Student: The target is a DUF924 domain-containing protein from Pseudomonadota, possibly just one domain of it, and the binder is a nanobody.

Target: MSDAMTTTTRPEDILGYWIDEVGPEGWYRQDDAVDETIRTRFRDAWDEGMEGAYALWLTYPSGVLAYAILMDQFPRNMFRDDPRAYASDRVASAAAKQAIGRNWDIRIDEPARQFFYLPLMHAENLCDQDRCVRLICERMPETGADNLVHAKAHREVIRRFGRFPHRNGVLGRNSTADETAFMEEGGYGRVVREIKEPA

Starting nanobody: EVQLVESGGGLVQPGGSLRLSCTTSTSIFSLLDMGWYRQAPGKQRELVASINEGGGTFYADSMKGRFTISRDNARNTVFLEMNNLTTEDTAVYYCNALYLRGEASLKEYWGQGTQVTVSS

Structure prediction before any mutation:
């Protein structure tokens, strides 16, 4: 009994840190201190999740939210320029899709609701990309304007290449001539600017 | 916080040249995707050129061969060199920055604009 208090990560630990302490202003800023805090506090939890832990989190909305943050977002903070940043994307996406199918995403307020959709935005397939655009458009009317621009831009990259060229170096994938030209001629930022232009 | 200040606009004769500058004091300048937009009276704002953090550039088709975007990260400055100007280039020119770190991050910043007038 005495050991349970010191070793087991709970959904509240992840949500308290990410949503309450870091918050929207810090979610997308590159910050070495945030990255190191995530490594120190949550790396062991991510390792356990990779081994199939936390099934009970998937039985309720805030538990799935915490799982998605742990398995989709935190690897991106912990593993800069490292293929492990993407290694748990499939389990995060599966959990998110299950919760979305039950409408558990709408039980979580904006802006945190976005973390149900980011796993789909991170997927290298057009079906998930289309779904992500629709979900953000329909279910994040108050705070999702910037998320929607990113979702449309990610979808356009997947439509063109079937994958994210900016991951090629980290994943050891050879870029095609077209992907190389894309990155040299403005890259992702150019796509964002094209999406933002008035029709 | 990112604040963008444009300079270098003014009146120039057709065929002339101008160099626009945009400066900021932010410590994250080297991480920004920078761009120049313009808006002529009665027209929509349009992208002129952009330069990403890695130096990759893009130009709108109508600027082909006449305009050059560049950046100096040491001085937190982005430039637009405009050559062979025509009256069609008369507009307010705006500096723009996108902060795109992370796969869902989007913050956008605009300068106040600088007037470029091309007339004989």
């Amino acid at each position: 009994m005495s050991d349970a208090m010191t070793t087991t990560t709970r959904p509240e630990d992840i949500l308290g840190y990410w949503i309450d302490e870091v918050g929207p202003e810090g979610w997308y800023r590159q910050d070495d201190a945030v990255d190191e805090t995530i490594r120190t506090r949550f790396r062991d939890a991510w390792d356990e999740g990779m081994e199939g832990a936390y099934a009970l989190w998937l039985t309720y909305p805030s538990g799935v939210l915490a799982y998605a943050i742990l398995m989709d977002q935190f690897p991106r903070n912990m593993f800069r320029d490292d293929p492990r940043a993407y290694a748990s994307d499939r389990v995060a996406s599966a959990a998110a899709k299950q919760a979305i199918g039950r409408n558990w995403d709408i039980r979580i307020d904006e802006p945190a609701r976005q973390f149900f959709y980011l796993p789909l935005m991170h997927a290298e397939n057009l079906c998930d990309q289309d779904r992500c655009v629709r979900l953000i458009c329909e279910r994040m009317p108050e705070t999702g304007a910037d998320n929607l621009v990113h979702a449309k831009a990610h979808r356009e990259v997947i439509r063109r290449f079937g994958r994210f060229p900016h991951r090629n170096g980290v994943l050891g994938r050879n870029s095609t001539a077209d992907e190389t030209a894309f990155m040299e001629e403005g890259g992702y930022g150019r796509v964002v600017r094209e999406i933002k232009e008035p029709a | 916080e990112v604040q963008l200040v444009e300079s270098g606009g003014g009146l120039v004769q057709p065929g002339g040249s101008l160099r626009l500058s945009c400066t900021t004091s932010t410590s994250i300048f080297s991480l920004l995707d920078m761009g120049w937009y313009r808006q002529a009276p009665g027209k929509q704002r349009e992208l002129v050129a952009s330069i990403n953090e890695g130096g990759g550039t893009f130009y709108a088709d109508s600027m082909k061969g006449r305009f050059t975007i560049s950046r100096d990260n040491a001085r937190n400055t982005v430039f637009l060199e405009m050559n062979n100007l025509t009256t069609e280039d008369t507009a307010v020119y705006y500096c723009n920055a996108l902060y795109l770190r992370g796969e869902a991050s989007l913050k956008e910043y605009w300068g106040q604009g600088t007037q470029v007038t091309v007339s004989s």

Where is the site?

Tutor: It is mostly helical, spanning target residues around Tyr28, His150 and His166, and the stretch from Met183 to Pro198. Numbering is sequential along each chain, without an antibody scheme. All structures and binding effects here are computed, not measured.

Student: What do F58Y in the nanobody's CDR2 and Y99D in its CDR3 do?

Tutor: Predicted binding is about unchanged, so the start remains the incumbent, our best design so far. Tyr58 lies against target Arg190 as Phe58 does. Asp99 gives up the tyrosine's contacts with target Arg29 and Gln30, which suggests they are dispensable.

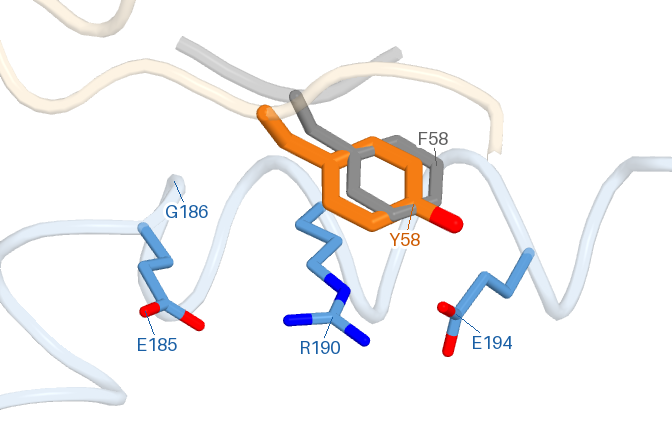
F58Y near target Arg190 and Glu194, with the old side chain gray, the new one orange and target residues blue. Here and below, any dashes link polar atoms that lie close in one sampled model; the discussion ignores those that don't recur across predictions.

Student: And S50Y in CDR2 with L100Y in CDR3?

Tutor: That is a large predicted loss. Tyr50 reaches target Arg190 as well as Arg193, while Tyr100 leaves target Val192 for His166 and Tyr188. Binder Leu98 loses Arg193. The bulkier rings may disturb the fit, though either edit could be responsible.

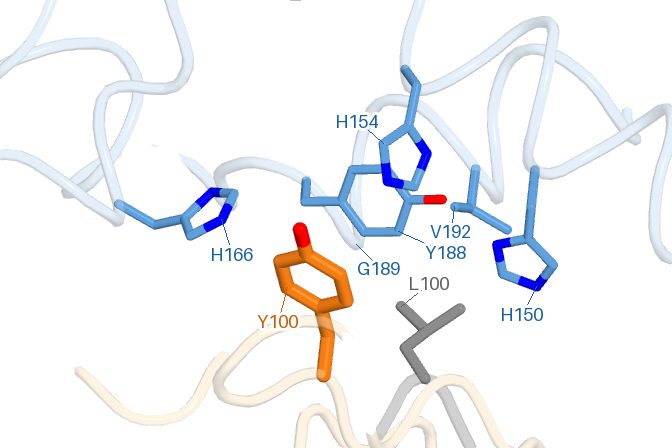
L100Y among target His166, Tyr188 and Val192.

Student: What about F58Y with A104L in CDR3?

Tutor: The prediction holds level. Tyr58 keeps target Arg190, and Leu104 meets target Arg76 where alanine touches Leu118. Binder Lys107 loses its salt bridge to target Glu25. The extra bulk seems tolerated without adding anything.

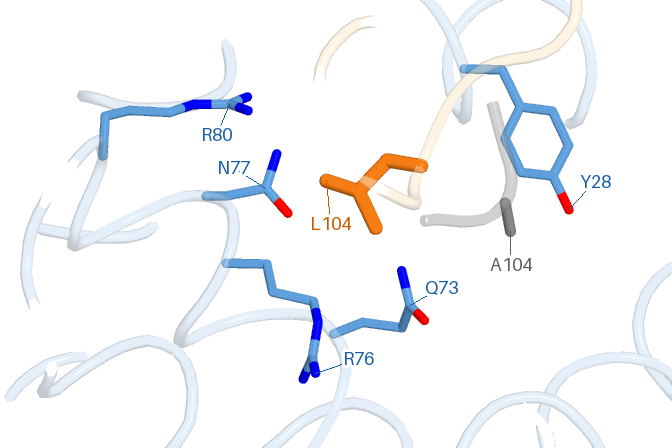
A104L near target Tyr28 and Arg76, with the old binder laid onto the new pose.

Student: How does F58L fare with S105Y in CDR3?

Tutor: It brings a predicted loss. Leu58 still touches target Arg190, but has no flat ring to offer it. Tyr105 rests against target Tyr28, Asn147 and His150, without the backbone hydrogen bond that Ser105 makes to His150. Either change could be the cost.

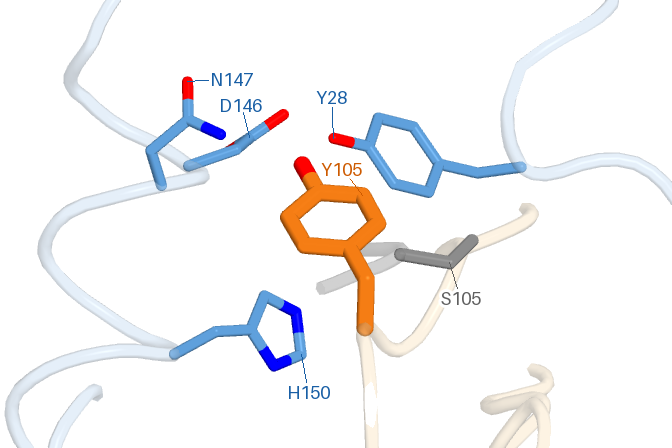
S105Y beside target Tyr28, Asn147 and His150.

Student: Suppose F58Y comes with E103M in CDR3?

Tutor: There is no appreciable predicted change. Tyr58 again meets target Arg190. Binder Glu103 forms salt bridges with target Arg76 and Arg167 and hydrogen bonds with His122 and His166; methionine trades these for packing against His154 and His166. Since burying a charge costs energy, the two arrangements may come out even.

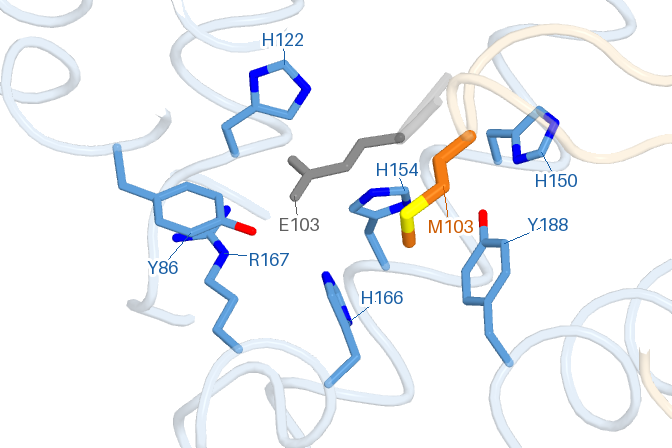
E103M among target His122, His154, His166 and Arg167.

Student: What happens with D33W in CDR1 and N52Q in CDR2?

Tutor: A large predicted loss follows, and the variant cannot be placed reliably on the target. In the incumbent, Asp33 forms a salt bridge with target Arg193, and Asn52 hydrogen-bonds to the backbone of target Gly186. Tryptophan removes the charge and glutamine lengthens the reach, but its new contacts are unknown.

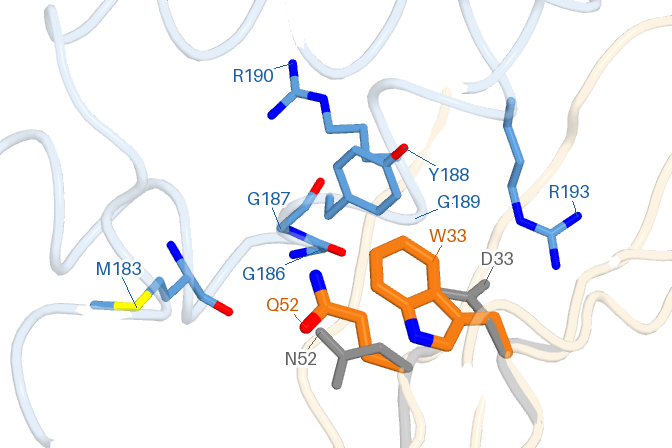
D33W and N52Q near target Gly186 and Arg193, with the variant laid onto the earlier pose.

Student: And G56L in CDR2 with L98R in CDR3?

Tutor: The predicted loss is large, with the binding position uncertain. Binder Gly56 only grazes target Glu184 and Gly186, while Leu98 sits against target Val192 and Arg193. An arginine there might repel Arg193, or leucine might strain a loop that relies on glycine's flexibility.

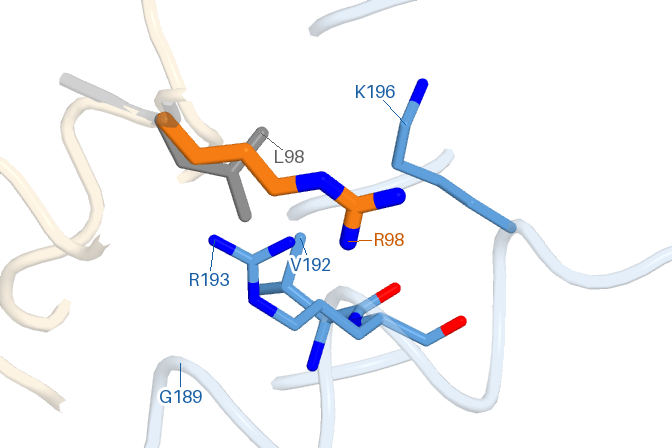
L98R near target Val192, Arg193 and Lys196, with the variant laid onto the earlier pose.

Student: What of F58W with L106S in CDR3?

Tutor: This pair gives a predicted gain and becomes the incumbent. Trp58 keeps the contact with target Arg190. Where Leu106 merely leans on target Asp146, Ser106 hydrogen-bonds to Asp146 and His150 through both side chain and backbone. Binder Ser105 also gains a bond to Asp146, and Glu103 one to His150. A small polar residue plausibly suits this polar patch, though the tryptophan may contribute.

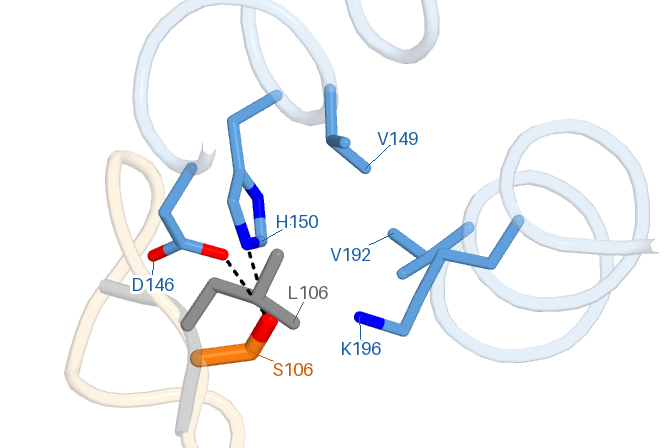
L106S beside target Asp146 and His150.

Student: On that incumbent, what do D33L and Y99D do?

Tutor: They produce a predicted loss. Leu33 touches target Gly189 and keeps a backbone hydrogen bond to Arg193, but cannot form the salt bridge. Asp99 lets go of target Gln30, and binder Asn52 loses its bond to target Gly186. Y99D is tolerated in the first trial, so suspicion falls on the missing charge at 33.

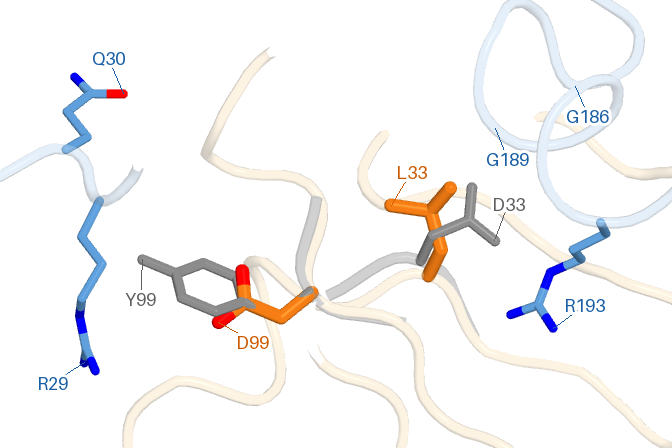
D33L and Y99D with target Gln30, Gly189 and Arg193.

Student: How about T57Y and W58D, both in CDR2?

Tutor: The result is a large predicted loss. Tyr57 makes a backbone-to-backbone hydrogen bond with target Glu184, which threonine only brushes, and Asp58 forms a salt bridge with target Arg190. However, binder residues 103 to 105 lose hydrogen bonds to target Asp146, Asn147 and His150. An exposed charge pair may be a poor substitute for a ring against arginine.

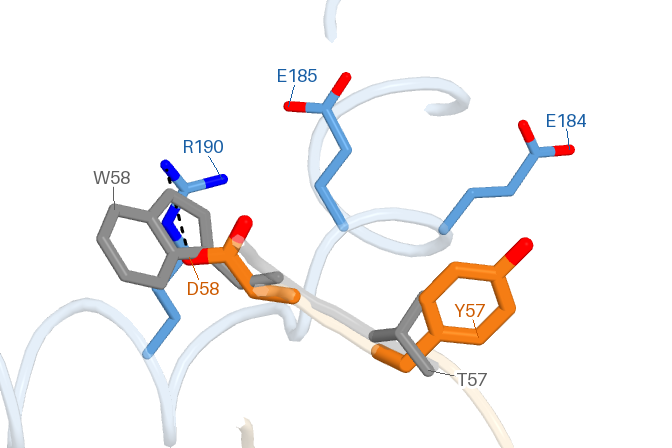
W58D and T57Y beside target Glu184 and Arg190.

Student: And D33S with S50E?

Tutor: Here the prediction is a large loss. Ser33 hydrogen-bonds to target Arg193 in place of the salt bridge. Glu50 pairs with both Arg190 and Arg193, which Ser50 hardly reaches, but framework Tyr37 loses its hydrogen bond to Arg193. Relocating the acid may upset the arrangement holding that arginine.

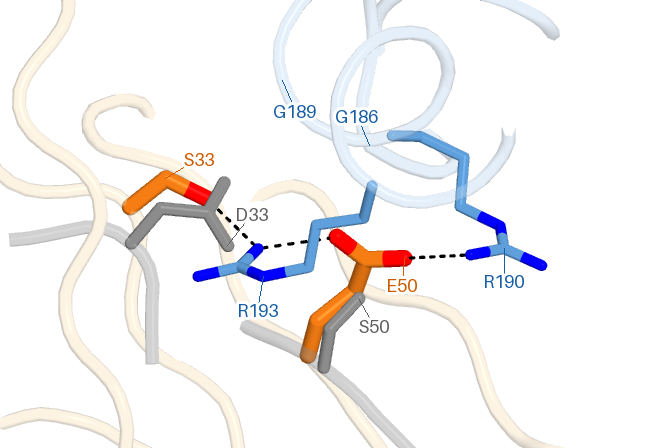
S50E and D33S near target Arg190 and Arg193.

Student: What if D33E is paired with S106L?

Tutor: That means a large predicted loss, and the binder shifts position. Glu33 retains the salt bridge to target Arg193 but not the backbone hydrogen bond. Leu106 touches target His150 without serine's bonds to it and Asp146. Both the longer acid and the return to leucine could matter.

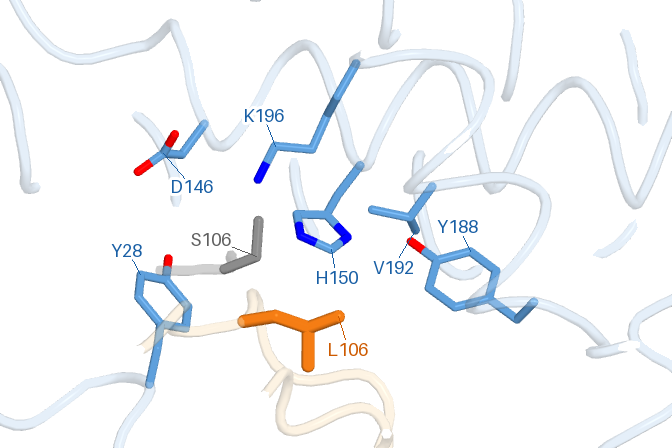
S106L near target Asp146 and His150.

Student: What comes of Y99L and L100Q in CDR3?

Tutor: Predicted binding suffers a large loss. Leu99 lies against target Arg29 and Gln30 without hydrogen-bonding to the latter's backbone. Gln100 leaves target Val192 for Tyr188, and the loop loses bonds to Asp146, Asn147 and His150. Both variants replacing binder Leu100 lose the Val192 contact, hinting that this hydrophobic pairing steadies the loop.

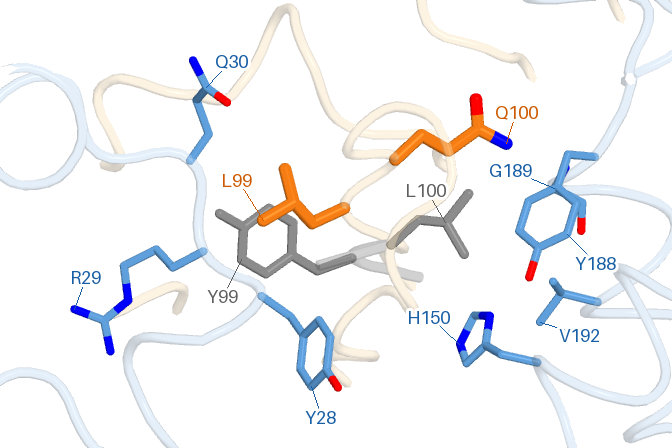
Y99L and L100Q with target Arg29, Gln30, Tyr188 and Val192.

Student: And Y99D together with E103M?

Tutor: A predicted gain makes this the incumbent, with Trp58 and Ser106 retained. Asp99 drops the bond to target Gln30 and finds no lasting partner. Met103 nestles against target His154, His166 and Tyr188, keeping a backbone bond to Tyr188 but losing the bonds to His150 and His166. In the design it replaces, Glu103 has no salt bridges to give up, which may explain why the result differs from the earlier E103M trial. Still, neither edit is isolated.

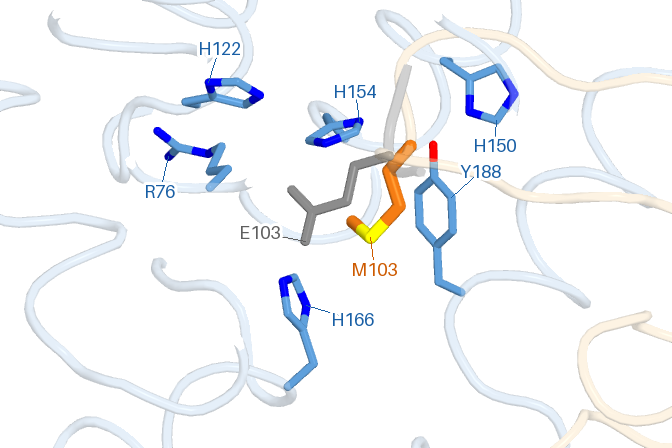
E103M among target His154, His166 and Tyr188.

Student: What do E53P and W58Y in CDR2 change?

Tutor: Next to nothing in predicted binding, so the incumbent stays. Neither glutamate nor proline at binder position 53 consistently touches the target, and Tyr58 takes over tryptophan's contact with target Arg190. That suggests the earlier gain owes more to L106S than to F58W.

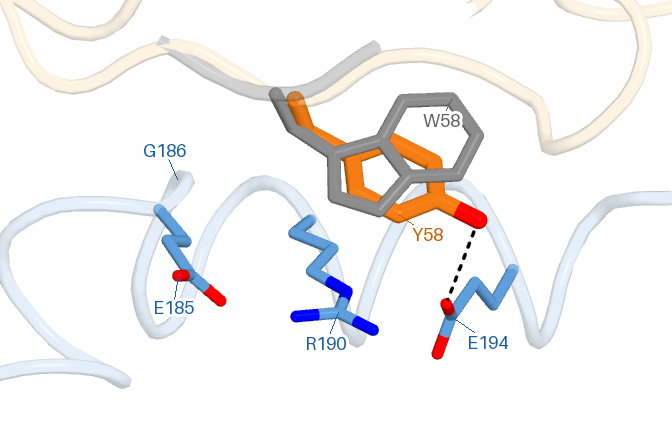
W58Y near target Glu185 and Arg190.

Student: How do M34F in CDR1 and E108P in CDR3 fare?

Tutor: They bring a large predicted loss. Either residue at 34 only skims target Arg193. Pro108 gives up glutamate's salt bridge to target Lys196, and binder Met103 loses its backbone bond to target Tyr188. Proline may distort the loop, while phenylalanine could disturb the nanobody's own core.

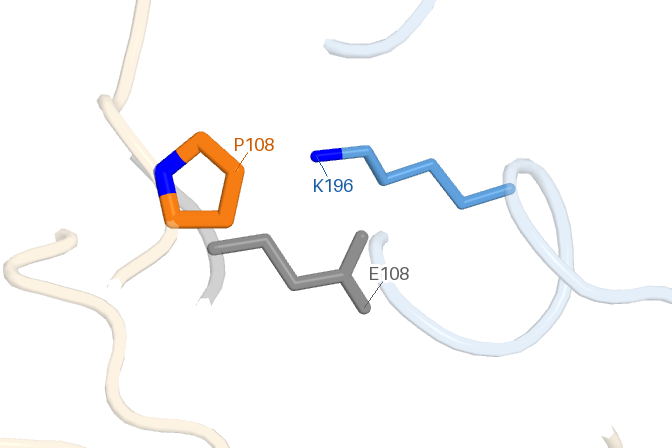
E108P beside target Lys196.

Student: And G54E in CDR2 with W58Y?

Tutor: The outcome is a predicted tie. Binder position 54 has no steady target partner as glycine or glutamate, and Tyr58 again rests against target Arg190. The two rings appear interchangeable.

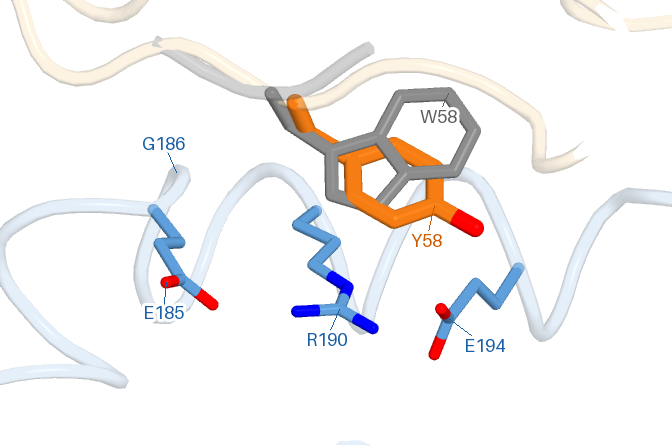
W58Y beside target Arg190 and Glu194.

Student: What about W58R with N96S in CDR3?

Tutor: They amount to a large predicted loss. Arg58 forms salt bridges with target Glu194 and Glu197, but brings its positive charge close to Arg190. Ser96 keeps asparagine's hydrogen bond to target Arg193, while framework Leu47 loses touch with that arginine. Repulsion and a looser hold on Arg193 are both plausible causes.

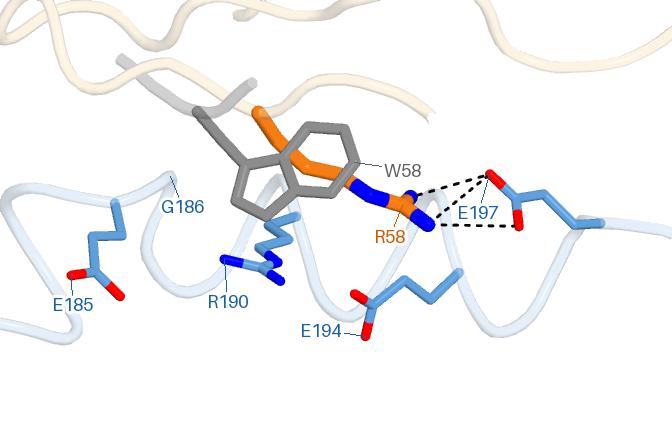
W58R among target Arg190, Glu194 and Glu197.

Student: Which design comes out best overall?

Tutor: The one carrying F58W, Y99D, E103M and L106S, a predicted gain over the start with a confidently modelled interface.

Its sequence: EVQLVESGGGLVQPGGSLRLSCTTSTSIFSLLDMGWYRQAPGKQRELVASINEGGGTWYADSMKGRFTISRDNARNTVFLEMNNLTTEDTAVYYCNALDLRGMASSKEYWGQGTQVTVSS

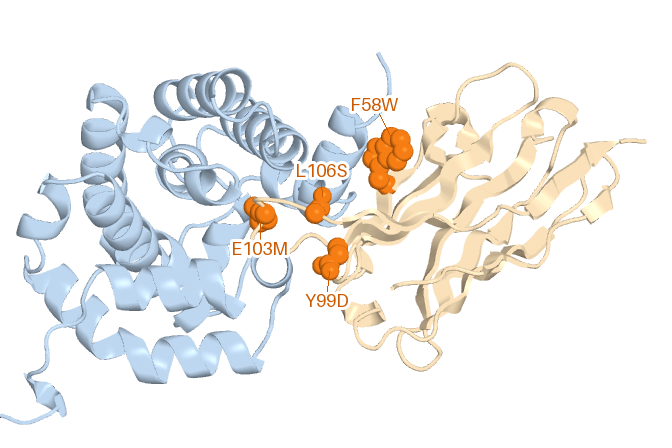
The final complex, with the target pale blue, the binder pale orange and side chains that differ from the start as orange spheres.

Student: So what does this target want from a binder?

Tutor: The predictions favor surrounding target Arg193 with binder Asp33 for charge, Tyr37 and Asn96 for hydrogen bonds, and Leu47 and Leu98 for packing. They favor an aromatic ring at binder position 58 against target Arg190, and keeping Asn52 by target Gly186.

In CDR3, they favor Leu100 against target Val192, a small polar residue at 106 by target His150, and Glu108 opposite target Lys196. Methionine at 103 fits among target His154, His166 and Tyr188, though its predicted gain comes only alongside Asp99 on the Trp58 and Ser106 background. Binder positions 53 and 54 look permissive.

Predicted losses accompany replacing Asp33 or Leu100, enlarging Ser50 or Ser105, putting a charge at 58 or 98, and introducing proline at 108. The edits come in pairs, so each warning is an inference. New salt bridges appear in several designs with large predicted losses, so avoid adding them at the expense of the existing fit.